Side-chain replacements in a minibinder against a response regulatory domain

The target is a response regulatory domain-containing protein from Pseudomonadota.

Target sequence: MPLSTILVEDSKTIRENLIPALAELADAEVVATAETAGEAAVVLESLQDRWQLVVVDLFLREGSGLTVLRSCQRRLAHQRVVVLTNYPTEEMRRRSLELGADAIFDKSRELDQFFEWCNLS

Starting binder sequence: KEEELIKVIEEAIDLMENDPIGKKYGKGIGKYLKKVLKKVKKTGKLSKNDRDKIAQKLMFFLADNPEAEKKFGKKIAKWIKKLEKLAQ

Predicted complex (target, then binder):
């Protein structure tokens, strides 16, 4: 029942706050984390079809979260990819959708909408 | 703070104008960064809007160009983090 979740987020403080919130508010269990685009690629390759949700911050310690989105384009129908990031300009929103993200939310202003979205599916 | 902000922007301009990868993929980014540098030198500040645009342009530069991401992914991420800390 819990969403097996990969969290791509380089801030320890944000991870420490978001992981329990995902469990409590979205019934999403974080089973792996990544802080760089390269680490995310390794985690995705390792887990293949054994994840249900990937939460991606576009701004990482190294590389771009957009590269992570590209790595997730070929996935199974039950696997969802969502961007949760600061600075979602209109261009970043459009580009994330073009790269296959299922949804995009502003980390500072749209957390309620993000958790609601996680629960809709 | 102002001096560190100027240094980061100047390093980014140098990449876009002088590194072969920057020359190939970063023409417009360099021009935009020079415009922002003039504003920062005049006002002492980096606006949130300009910070967001710089971060967007740098992120697209990495995402669109695998060789740029491979060579500069860490350096550019560090610049974006510094600009986040130094803006306003």
């Amino acid at each position: 029942m819990p969403l097996s979740t990969i969290l791509v987020e380089d801030s320890k403080t944000i991870r420490e706050n978001l992981i329990p919130a995902l469990a409590e508010l979205a019934d999403a269990e974080v089973v792996a984390t990544a802080e760089t685009a390269g680490e995310a690629a390794v985690v995705l390759e390792s887990l293949q079809d054994r994840w249900q949700l990937v939460v991606v911050d576009l701004f990482l310690r190294e590389g771009s979260g957009l590269t992570v989105l590209r790595s997730c384009q070929r996935r199974l129908a039950h696997q969802r990819v969502v961007v949760l990031t600061n600075y979602p300009t209109e261009e970043m929103r459009r580009r994330s959708l073009e790269l296959g993200a299922d949804a995009i939310f502003d980390k500072s202003r749209e957390l309620d909408q993000f958790f609601e979205w996680c629960n809709l599916s | 703070k102002e001096e560190e902000l100027i240094k980061v922007i100047e390093e980014a301009i140098d990449l876009m104008e002088n590194d072969p990868i920057g020359k190939k993929y970063g023409k417009g980014i360099g021009k935009y960064l020079k415009k922002v540098l003039k504003k920062v030198k005049k006002t002492g500040k980096l606006s949130k809007n300009d910070r967001d645009k710089i971060a967007q342009k740098l992120m697209f530069f990495l995402a669109d160009n695998p060789e740029a991401e491979k060579k500069f992914g860490k350096k550019i991420a560090k610049w974006i983090k510094k600009l986040e800390k130094l803006a306003q």

Every structure and outcome here reflects a computed picture of the interface, with nothing measured at the bench.

1. What happens when the binder takes A to I at position 55 and E to Q at position 84? The pair is predicted to be neutral. In helix 3, I55 touches target F59 as alanine did. In helix 4, Q84 gives up glutamate's hydrogen bond and packing with target Y87 and meets F59 instead. Gains and losses may cancel, and the starting design remains the parent, the best design so far.

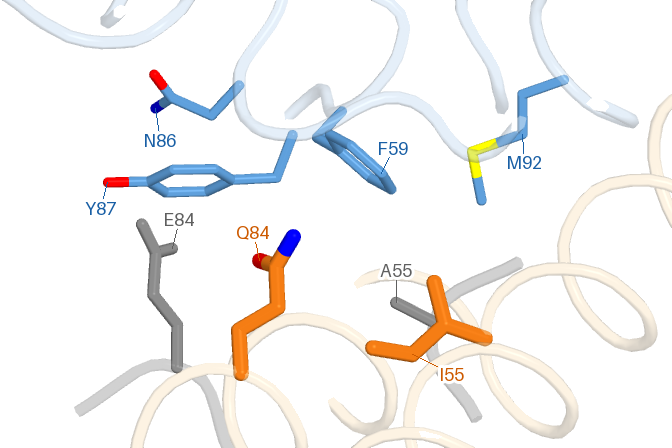
A to I at position 55 and E to Q at position 84 near target F59 and Y87, with old side chains gray, new ones orange and target residues blue. In every panel, a dashed line is a polar contact in that particular model; the discussion ignores those that don't recur across predictions.

2. How does the binder fare with Q to I at position 56 and E to P at position 69? These replacements are predicted to be strongly deleterious, leaving no reliable bound arrangement to inspect. In the parent, Q56 hydrogen-bonds to target T89, and E69 to target T67 and the S64 backbone. Neither new side chain can make such bonds, and proline may also disturb helix 4. Either could be responsible, and both are dropped.

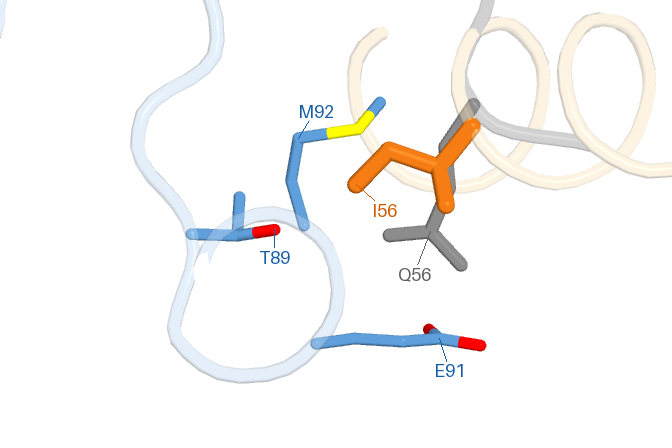
Q to I at position 56, with target T89, E91 and M92.

3. What follows from E to I at position 69 with E to N at position 84? A strongly deleterious effect is predicted, and the binder cannot be placed with confidence. Isoleucine lacks the polar group that engages target S64 and T67, while asparagine may fall short of target Y87. Losing binder E69 is common to this round and the previous one, which suggests that it matters, though neither isolates it. The parent stands.

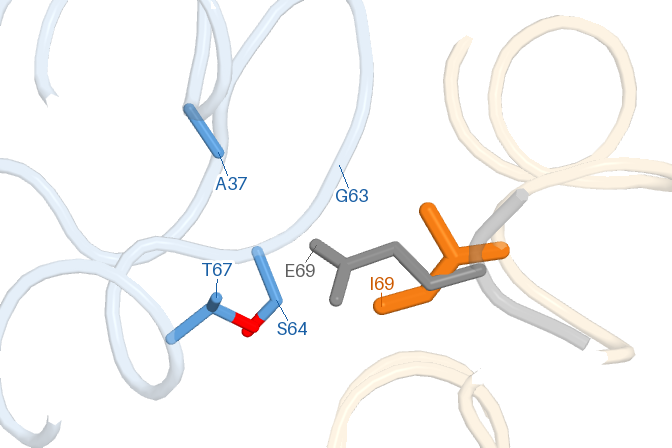
E to I at position 69, beside target G63, S64 and T67.

4. What is the effect of A to L at position 55 and Q to E at position 56? Together they are predicted to be beneficial, and both enter the parent. L55 still meets target F59, while E56 keeps the hydrogen bond to target T89 and lies against E91 and M92. Leucine may cover the aromatic ring better than alanine, but the unchanged partners do not reveal which replacement helps. The gain comes despite a lost hydrogen bond between binder E84 and target Y87.

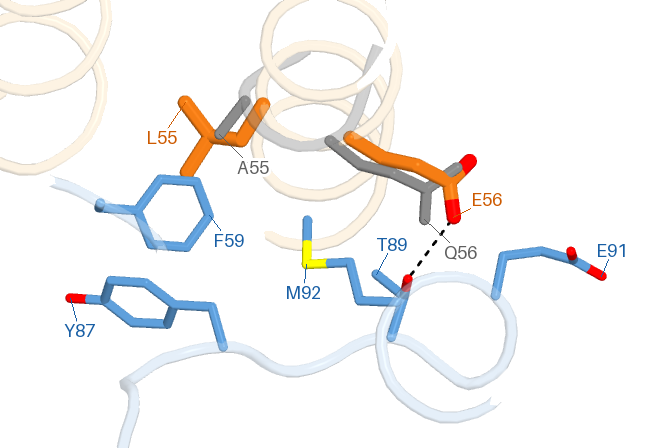
A to L at position 55 and Q to E at position 56, with target F59, T89, E91 and M92.

5. How does A to V at position 63, in helix 3, turn out? It is predicted to be strongly deleterious and is discarded. Like alanine, valine touches target L66 and hydrogen-bonds through its backbone to target R70; only a contact between binder M59 and target S64 disappears. The contacts hardly explain so large an effect. Possibly the branched side chain crowds the site or suits the helix less well.

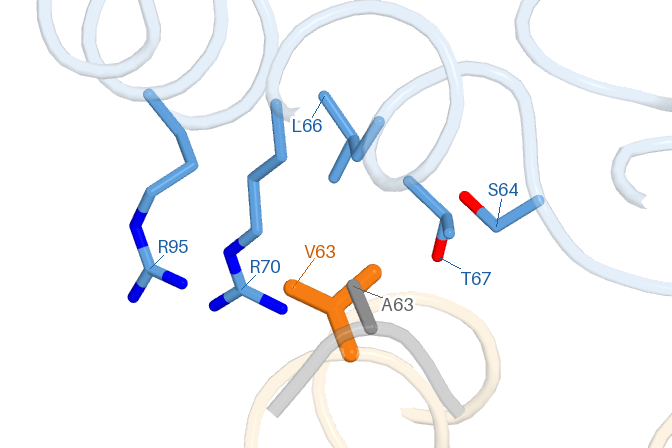
A to V at position 63, near target L66, T67 and R70.

6. What comes of D to V at position 52 with F to I at position 60? The prediction is strongly deleterious, so the parent is retained. Binder F60 lies among target L66, E91, M92 and R95, whereas I60 reaches only M92. V52 gains contact with target Y87, which aspartate merely grazed. Removing the broad aromatic surface is the likelier cause, although the replacements are not tested separately.

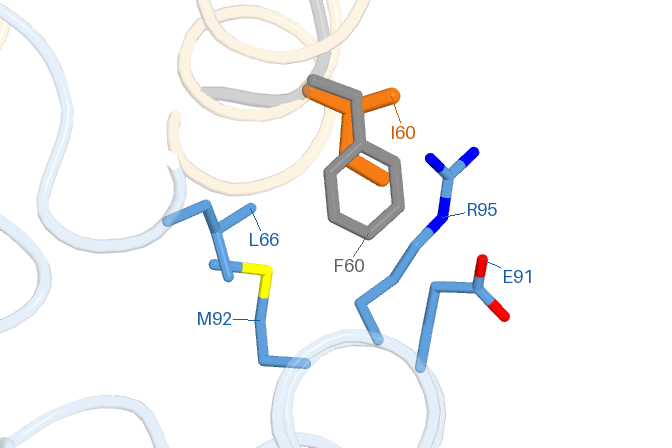
F to I at position 60, with target L66, E91, M92 and R95.

7. What does E to R at position 56 do? This charge reversal is predicted to be strongly deleterious and is not kept. Arginine forms a salt bridge with target E91, but loses the hydrogen bond to target T89 and the contact with M92. Since glutamine and glutamate both make those interactions, fitting beside T89 appears more important than complementing a nearby charge.

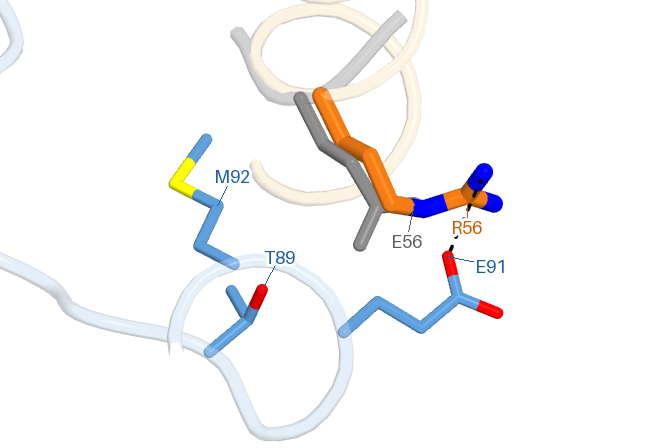
E to R at position 56, beside target T89, E91 and M92.

8. How does the design respond to I to V at position 76 and E to M at position 84? This helix 4 pair is predicted to be beneficial and is carried forward. Position 76 has no steady target contact before or after. M84 rests against target F59 and Y87, where glutamate touched only Y87, and binder K81 and Q88 gain hydrogen bonds to the target. A flexible nonpolar chain plausibly suits these aromatic rings, though V76 could contribute indirectly.

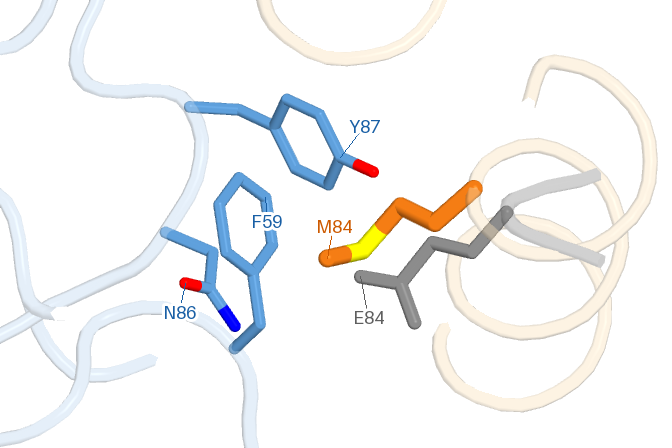
E to M at position 84, with target F59 and Y87.

9. What results from M to N at position 59, in helix 3? The replacement is predicted to be beneficial and joins the parent. Methionine lay against target L58, F59 and L66. Asparagine keeps the F59 contact and hydrogen-bonds to target S64 and the L58 backbone, while binder L55 gains contact with target Y87. The small amide seems to satisfy polar groups within an otherwise greasy patch, offering an alternative to nonpolar bulk.

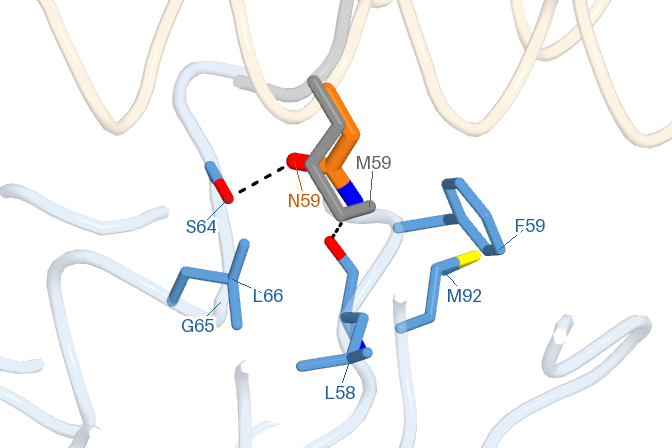
M to N at position 59, among target L58, F59, S64 and L66.

10. Where does A to P at position 77 leave the design? It is predicted to be neutral, and alanine stays. Proline preserves the contact with target R61 and adds one with target E62. Proline often strains a helix, so either this part of helix 4 accommodates it or the extra contact offsets the cost.

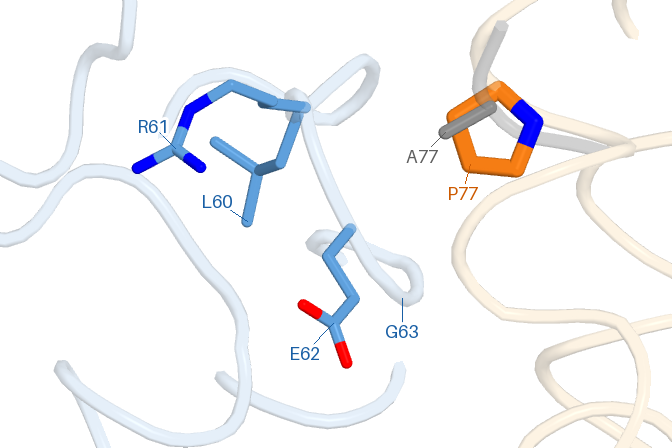
A to P at position 77, near target R61 and E62.

11. What is the outcome of K to A at position 81? A neutral effect is predicted, leaving the parent unchanged. Lysine's salt bridge to target D10 and hydrogen bond to the target F59 backbone vanish, and alanine makes no lasting contact. Those bonds apparently add little, perhaps because water can satisfy the same groups nearly as well.

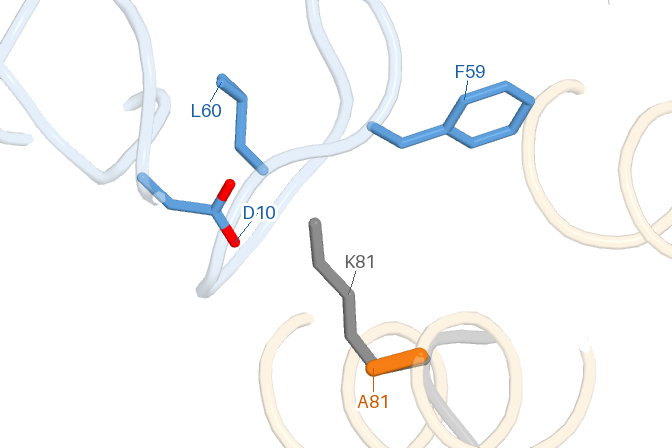
K to A at position 81, with target D10, F59 and L60.

12. What happens with F to H at position 60 and K to F at position 81? The combination is predicted to be strongly deleterious and is set aside. H60 hydrogen-bonds to target E91 and touches R95, but loses target L66 and M92. F81 trades lysine's polar bonds for contact with target F59 and L60. Because position 81 tolerates alanine, suspicion falls on the lost nonpolar packing at binder position 60, though the bulk of F81 may also matter.

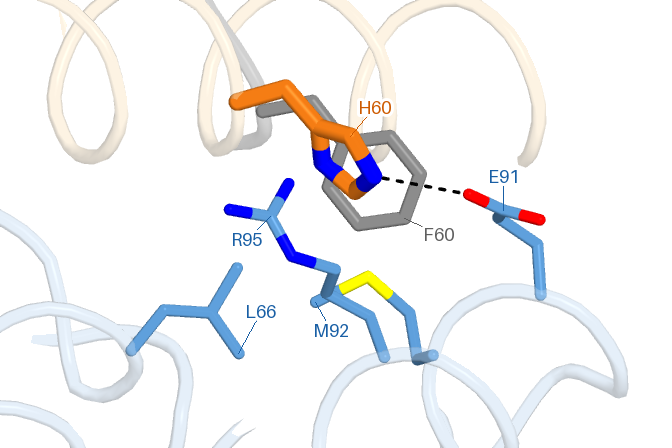
F to H at position 60, with target L66, E91, M92 and R95.

13. How does A to D at position 77 compare with the parent? It is predicted to be neutral and is not adopted. Aspartate keeps target R61, reaches L60 and E62, and hydrogen-bonds to the target G63 backbone. Meanwhile binder G73 loses its backbone bond to G63, so the new interactions may simply substitute for an old one.

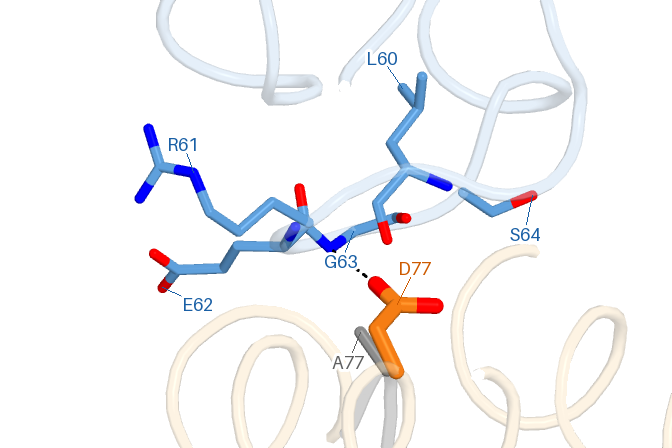
A to D at position 77, beside target L60, R61, E62 and G63.

14. What do N to D at position 59 and K to H at position 81 bring? Their joint effect is predicted to be neutral, so the parent holds. D59 retains target F59 and the hydrogen bond to S64, but loses the bond to the L58 backbone, probably for want of an amide donor. H81 hydrogen-bonds to target D10 and touches L60. The L58 bond thus looks dispensable, at least in this combination.

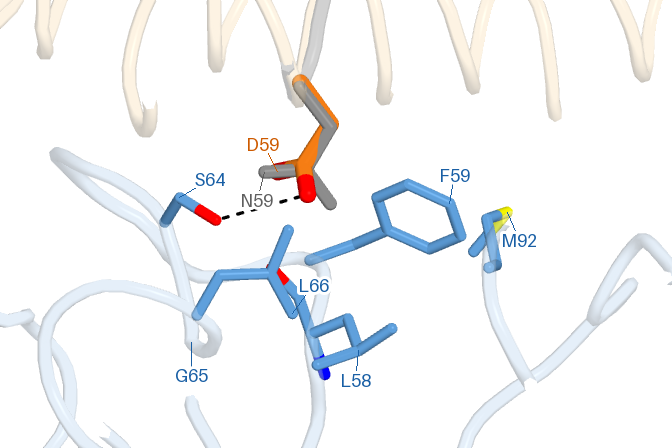
N to D at position 59, near target L58, F59 and S64.

15. How do G to K at position 73 and K to N at position 74 fare? They are predicted to be deleterious, and neither is kept. K73 preserves the backbone bond to target G63, and both new residues touch target E62, with N74 adding a hydrogen bond. However, binder E69 loses target G63 and the S64 backbone, and binder A77 loses target R61. A side chain in place of glycine may nudge helix 4 away from this target loop, though N74 could share the blame.

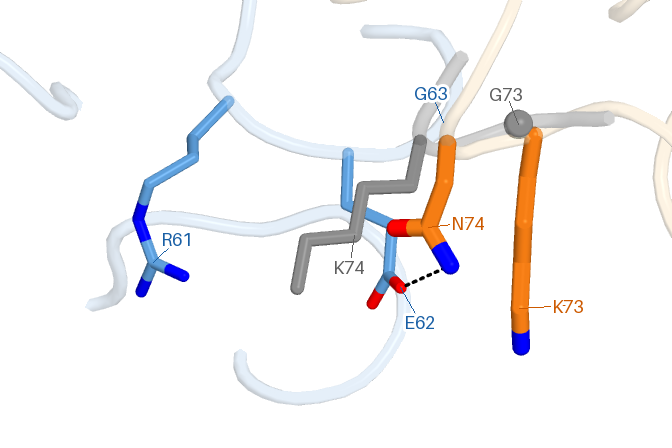
G to K at position 73 and K to N at position 74, with target R61, E62 and G63.

16. What changes with R to M at position 51 and D to N at position 52? The pair is predicted to be neutral, and the parent continues. M51 leans on target Y87 as arginine did, and N52, like aspartate, only brushes target Y87 and T89. The charges on this stretch of helix 3 seem to matter little.

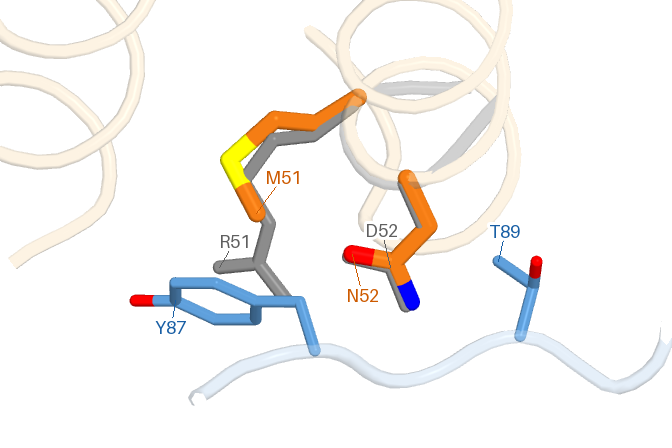
R to M at position 51 and D to N at position 52, near target Y87 and T89.

17. What is the effect of R to Y at position 51 with N to M at position 59? The result is predicted to be neutral, so neither is adopted. M59 exchanges hydrogen bonds for nonpolar contact across target L58, F59, L66 and M92. Y51 scarcely reaches target Y87, but binder D52 now hydrogen-bonds to it. That gain may offset the reversal of round 9, although the pair does not separate the effects.

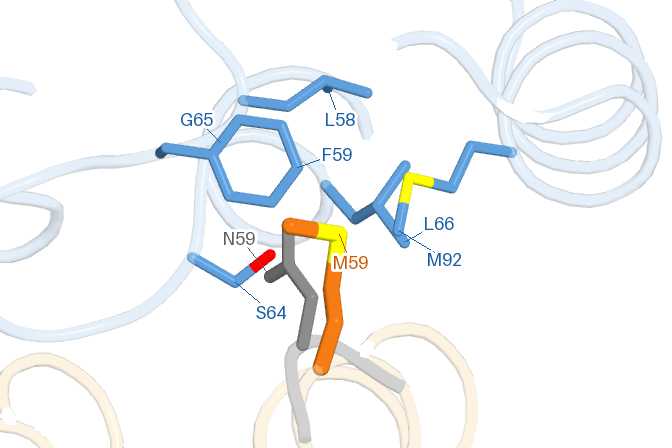
N to M at position 59, among target L58, F59, S64, L66 and M92.

The best design is the parent from round 9, predicted to be far better than the start, with a confidently modelled interface. It carries A to L at position 55, Q to E at position 56, M to N at position 59, I to V at position 76 and E to M at position 84.

Final binder sequence: KEEELIKVIEEAIDLMENDPIGKKYGKGIGKYLKKVLKKVKKTGKLSKNDRDKILEKLNFFLADNPEAEKKFGKKVAKWIKKLMKLAQ

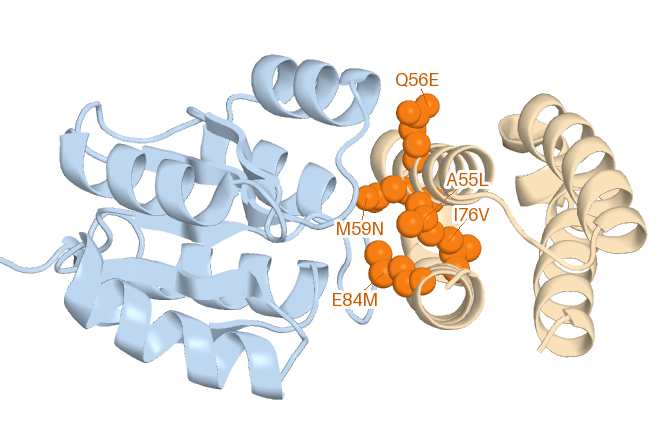
The whole final complex, with the target pale blue, the binder pale orange and side chains that differ from the start as orange spheres.

The predictions favor a binder whose helices 3 and 4 combine nonpolar packing with well-placed hydrogen bonds. Around target F59 and Y87, they favor nonpolar L55 and M84, each introduced alongside another replacement, with binder I80 also covering F59. Binder position 56 suits glutamate or glutamine bonding to target T89. Position 59 does best with asparagine reaching target S64 and the L58 backbone, although aspartate and methionine are tolerated in combinations. Paired rounds also support keeping binder F60 against target L66 and M92, E69 bonded to target S64 and T67, and G73 close to target G63. Position 63 prefers alanine to valine.

Binder positions 51, 52, 77 and 81 appear more forgiving. The predictions argue against arginine at 56 and valine at 63 and, less directly, against smaller or more polar residues at 60, nonpolar residues at 69 and bulk at 73. An added salt bridge or hydrogen bond is no assurance of better predicted binding when it costs the fit at these positions.